User: What chemical problem does this site on coproporphyrinogen III oxidase from [Ruminococcus] lactaris pose for a 93-residue minibinder?

Target: MALEHCFSIIKNKEKIEKVNIPDDFINYIKDSLFWIVSSWNGKTLKSGLPYYGEALISDEELVKFKTILEKWRGLFSLGTEEINLTGDFLIDEMKYEKVIYKKCELLNILDGLLQLCDKAECLKADILYEGI

Starting binder: GLMSLLNKILKAVGGISKKDRQRLLRRLAEYKKEIKKLFYLSQMEAAEQLYYIVKKVLEEEGVKVSSEMLQKQVNRMVKVAFLNGELEEVRNN

Here is the predicted structure of the unmutated complex.
């Protein structure tokens, strides 16, 4: 069972379309996601996205989220056929986890998420993020 | 609170039945006071010590999980507690 984060288009309190994003990918870009302000659990505006919980990405913050993803796509495009995403420090091994993706896989993940963001903007809808 | 986060760790690690998870959480509750004290250490020290406590309980209860996944999920939970402003909640609950 792979850990995934879910992003959905929400309009009129209904999920219209969704994409699932691997946890290792989210963890790699997570610091840049703290630049986004979202509505956590429908109540509180906070920076970032809750790892355990849900948040709505709306309006200007959706545009910012899309821009961040476009920049990551540009960076990964410069990579080799296989790209190492440095993960967490593993205590038993005394080294950082290496998570290997094919470049095409990373670009496909980003294209799916960018397409979702584009559609949400067109529908004037929010993006619902659901953590693990 | 702390027990909710520990439950999320065990769920995320995978390969643990609901029955085993409930048993593990009861055992981890016996360490609740010790675990809360960890969150007065540095983030790295807290993650290391929590990993070994959870690993010990898993071994005592005969539940086998991926060591890599356990380390990852403990690291993520501790990071959440330290960075999302939830540190006082974990320390007190």
């Amino acid at each position: 069972m792979a850990l995934e984060h879910c992003f959905s288009i929400i309009k009129n309190k209904e999920k219209i379309e969704k994409v699932n994003i691997p946890d290792d990918f989210i963890n790699y870009i997570k610091d840049s996601l703290f630049w986004i302000v979202s509505s956590w659990n429908g109540k509180t505006l906070k920076s970032g996205l809750p790892y355990y919980g849900e948040a709505l990405i709306s309006d200007e913050e959706l545009v910012k989220f899309k821009t961040i993803l476009e920049k990551w796509r540009g960076l990964f495009s410069l990579g080799t056929e296989e790209i190492n995403l440095t993960g967490d420090f593993l205590i038993d091994e005394m080294k950082y986890e290496k998570v290997i993706y094919k470049k095409c896989e990373l670009l496909n993940i980003l294209d799916g998420l960018l397409q979702l963001c584009d559609k949400a903007e067109c529908l004037k809808a929010d993006i619902l993020y659901e953590g693990i | 609170g702390l027990m909710s986060l520990l439950n999320k760790i065990l769920k995320a690690v995978g390969g643990i039945s609901k029955k085993d998870r409930q048993r593990l959480l009861r055992r981890l509750a016996e360490y609740k006071k010790e675990i809360k004290k960890l969150f007065y250490l540095s983030q790295m020290e807290a993650a290391e010590q929590l990993y070994y406590i959870v690993k010990k309980v898993l071994e005592e209860e005969g539940v086998k999980v991926s060591s890599e996944m356990l380390q990852k999920q403990v690291n993520r939970m501790v990071k959440v507690a330290f960075l999302n402003g939830e540190l006082e909640e974990v320390r007190n609950n």

Reply: The site mixes acidic side chains with aromatic and aliphatic ones, so a binder must cover greasy patches without leaving nearby charges short of partners or water. All structures and outcomes here are model predictions, untested by experiment.

User: What does Y51I do in the binder's third helix?

Reply: Predicted affinity falls sharply. Binder Y51 rests against target I91 and D92 and hydrogen-bonds to D92. Isoleucine cannot make that side-chain bond, which may matter, but the model cannot place the mutant reliably.

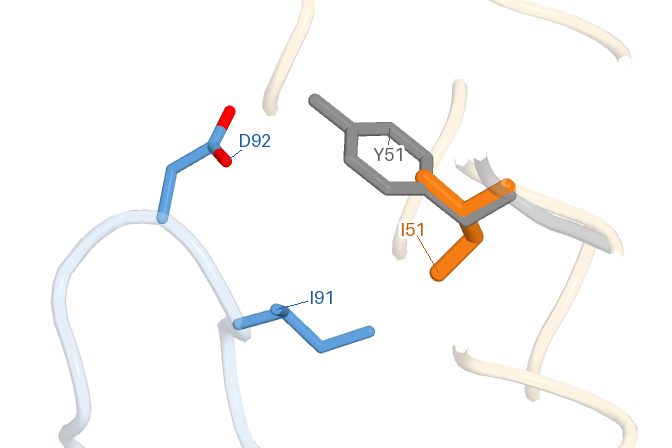
Y51I overlaid on the baseline pose near target I91 and D92, with the old side chain gray, the new one orange and target residues blue. In every panel, a dashed line is a polar contact in that particular model; the text goes by what most predictions agree on, which may be fewer bonds.

User: And N84Q, in the binder's loop?

Reply: It ranks about level, so the baseline stays. Glutamine keeps asparagine's contact with target W40, reaches F34 and hydrogen-bonds to the backbone of target L49 and Y51. Meanwhile binder Y51 loses contact with target I91, possibly offsetting the gain.

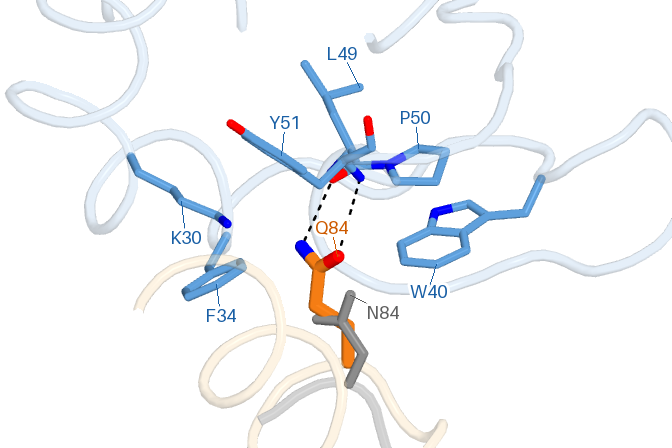
N84Q beside target F34, W40, L49 and Y51.

User: What about L5F with R76H?

Reply: This mutant is far less likely to bind, by the model. Binder L5 lies against target Y52, while R76 forms salt bridges with target D23 and D88 and touches N27 and Y51 there. Shorter, mostly neutral histidine probably cannot replace those bridges, but no dependable pose emerges and neither substitution is isolated.

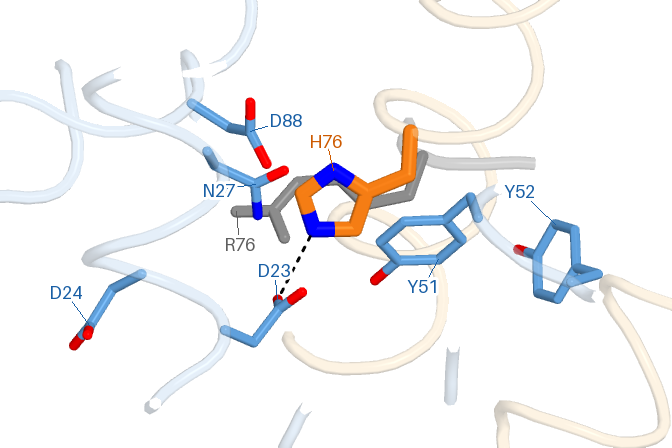
R76H among target D23, N27, Y51 and D88.

User: How do I9L and A12E fare together?

Reply: The calculation strongly disfavors them. Binder I9 only grazes target Y52, and A12 sits against target L3. A carboxylate beside that leucine could be costly, though the mutant's placement is uncertain and either substitution could be responsible.

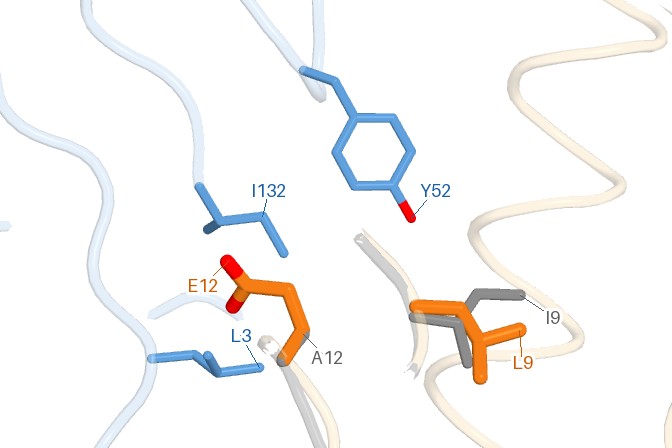
I9L and A12E overlaid on the baseline pose near target L3, Y52 and I132.

User: And I9M with N84Q?

Reply: Predicted binding is much stronger, and this pair becomes the baseline. M9, like isoleucine, only brushes target Y52. Q84 keeps the contact with target W40 and again bonds to the backbone of target L49 and Y51. Elsewhere, binder M69 meets target L3, and binder K79 gains a salt bridge to target D88. Since N84Q alone is neutral, I9M seems to matter, by itself or in combination, although its own contact does not explain why.

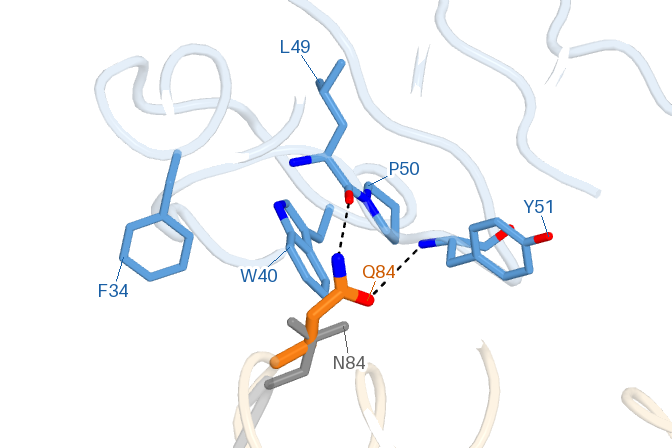
N84Q with target W40, L49, P50 and Y51.

User: What happens with L5E in the first helix?

Reply: It ranks far lower. Leucine covers target Y52, whereas glutamate hardly reaches it, suggesting that this ring prefers a nonpolar neighbor. Binder V80 also loses contact with that tyrosine, and binder K79 loses its bridge to target D88.

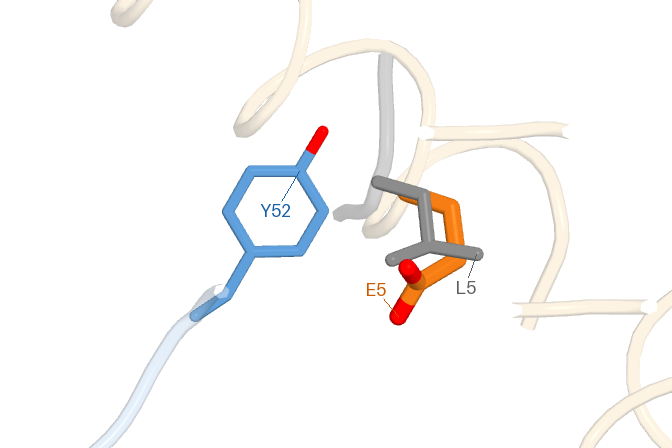
L5E next to target Y52.

User: What does K79Y do in the fourth helix?

Reply: Predicted affinity drops steeply. Binder K79 hydrogen-bonds to target N27 and pairs with D88, while lying against the target's similarly charged K30. The tyrosine mutant has no trustworthy pose, so the contacts leave the cause open.

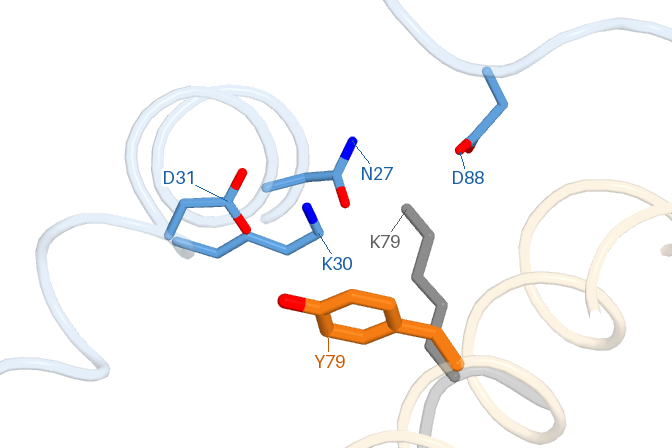
K79Y overlaid on the baseline pose near target N27, K30 and D88.

User: And Y51H on the binder?

Reply: Predicted binding is far weaker. Histidine only skims target I91 and D92, losing tyrosine's packing and hydrogen bond, presumably for lack of reach. Binder Y52 also parts from target I91, and binder Q71 loses a hydrogen bond to target E93.

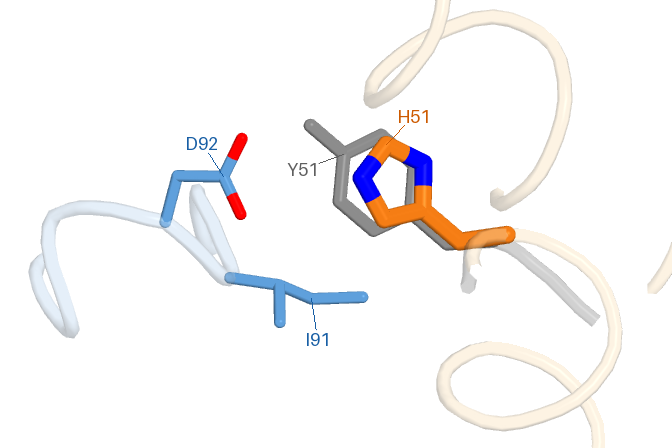
Y51H beside target I91 and D92.

User: How does R76P compare?

Reply: It is heavily disfavored by the calculation. In this baseline, binder R76 bridges to target D23, D24 and D88 and touches target N27 and Y51. Proline removes the charge and may distort the fourth helix, both plausible causes, though the model offers no reliable arrangement.

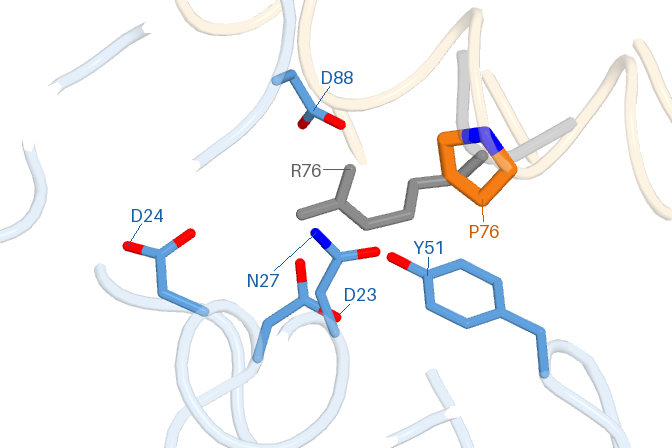
R76P overlaid on the baseline pose near target D23, D24 and D88.

User: What about K8W together with Q73F?

Reply: The pair ranks far below the baseline. Binder K8 leans on target Y52, while Q73 touches target L3 and hydrogen-bonds to target Y51. Large rings might crowd this area, and phenylalanine cannot make that bond. The mutant's pose is unresolved, and the two effects cannot be separated.

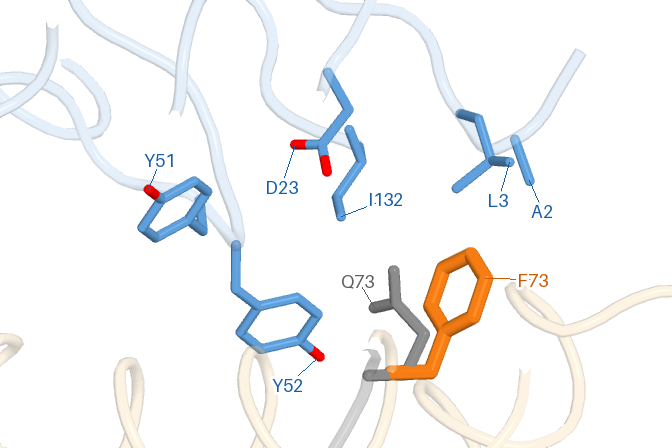
Q73F near target L3, Y51 and Y52.

User: And E48I in the third helix?

Reply: Predicted affinity is essentially unchanged, and E48 stays. Either side chain rests on target I91. Binder Q71 also gains contact with I91, without evident benefit.

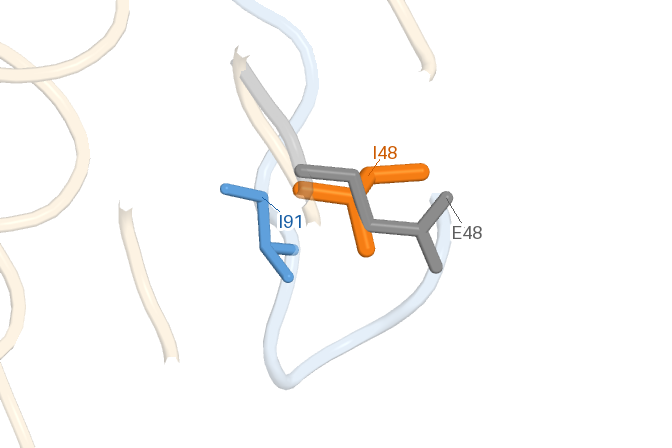
E48I beside target I91.

User: What does binder Y51N do?

Reply: By the model, binding becomes much less likely. Asparagine can hydrogen-bond, but probably cannot span tyrosine's distance to target D92 or cover I91, and no convincing pose appears. Together with isoleucine and histidine, it suggests that this position needs a ring and a far-reaching hydroxyl.

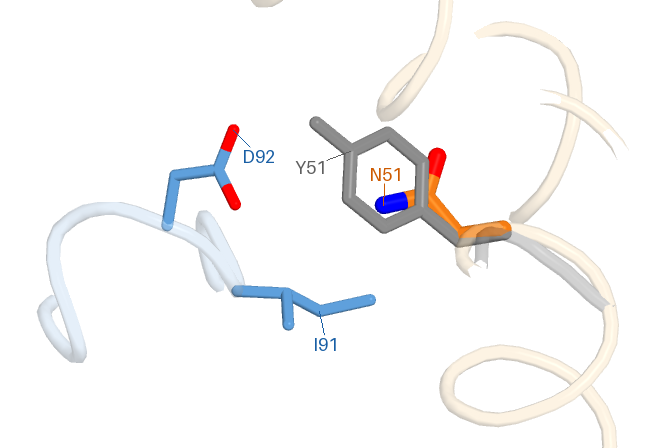
Y51N overlaid on the baseline pose near target I91 and D92.

User: How about K79W?

Reply: Predicted affinity rises, and W79 joins the baseline. Tryptophan gives up lysine's links to target N27 and D88 and lies against target K30 and F34, while binder M69 loses target L3. Covering F34 and removing repulsion from K30 may outweigh those losses. Tyrosine also removes the charge yet ranks far lower, so the particular fit of the indole ring seems important.

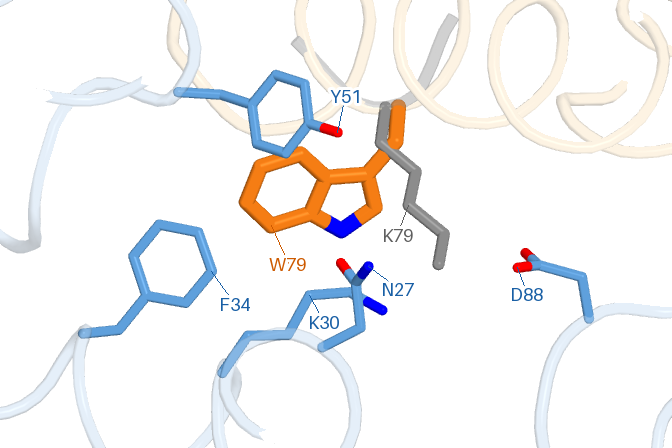
K79W among target N27, K30, F34 and D88.

User: What does E48I do on this baseline?

Reply: The ranking again holds about steady, so the substitution is not kept. Both residues contact target I91, suggesting that glutamate's methylene groups supply enough nonpolar surface.

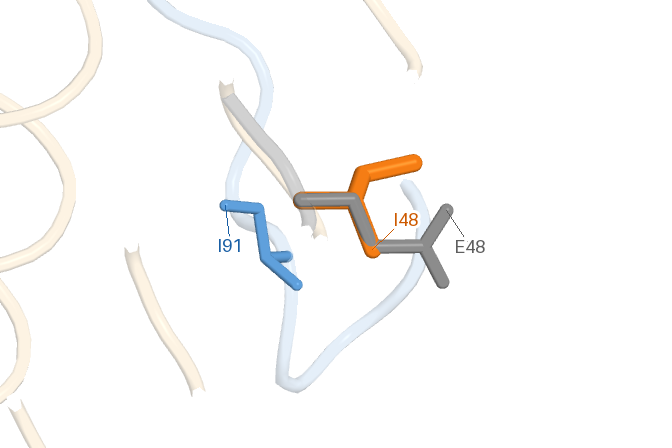
E48I with target I91.

User: And E68P?

Reply: The calculation favors it, and it is carried forward. Binder E68 sits near the negative charge of target E97, whereas proline is neutral and nestles against target L90. Relief of repulsion is a plausible reason, and proline is generally tolerated near the start of a helix, as here. Binder L83 also gains target F34. Against that, binder Y51 loses target I91, binder Q71 loses target D92, and binder R76 nears the positive target K30.

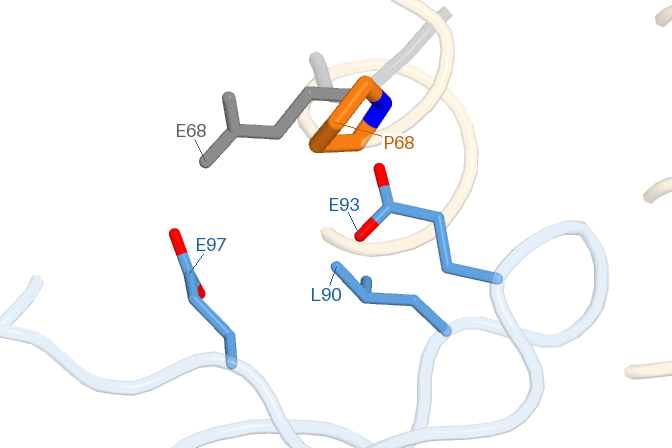
E68P near target L90, E93 and E97.

User: What about L83I in the same helix?

Reply: Predicted binding is about the same, and L83 remains. Both isomers touch target F34, which appears indifferent to their branching.

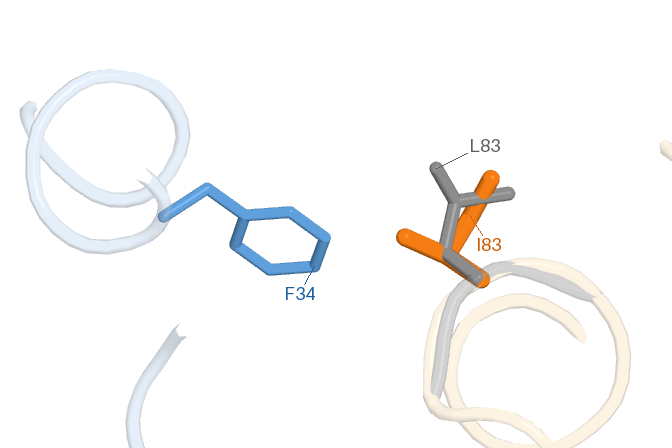
L83I beside target F34.

User: Which design ranks highest overall?

Reply: The one carrying I9M, E68P, K79W and N84Q. It ranks far above the start, and its interface is predicted with confidence.

Its sequence: GLMSLLNKMLKAVGGISKKDRQRLLRRLAEYKKEIKKLFYLSQMEAAEQLYYIVKKVLEEEGVKVSSPMLQKQVNRMVWVAFLQGELEEVRNN

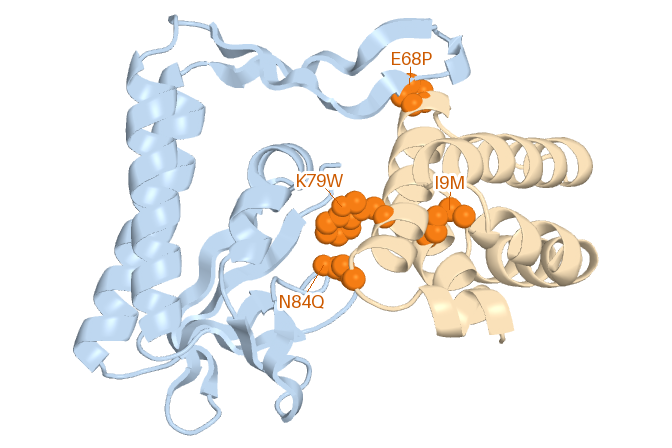
The whole final complex, with the target pale blue, the binder pale orange and the side chains changed by I9M, E68P, K79W and N84Q as orange spheres.

User: What does this target want from a binder?

Reply: The predictions favor a fourth helix that meets acidic residues with long, positive side chains: binder K72 pairs with target D24 and E97, and R76 with target D88. Nonpolar groups lie alongside, with binder P68 on target L90, W79 and L83 on target F34, and V80 on target Y51 and Y52. The binder's amides Q71, Q73, N75 and Q84 add hydrogen bonds, though Q84 is favored only together with M9.

On the other helices, the predictions favor tyrosine at binder position 51, which joins K55 in engaging target D92, and leucine at position 5 against target Y52. Binder positions 48 and 83 accept isoleucine without gain.

The calculation disfavors smaller replacements for binder Y51, an acid at position 5, proline at 76 and tyrosine at 79. It also prefers neutral proline to an acid at 68, where the binder faces the target's own E97.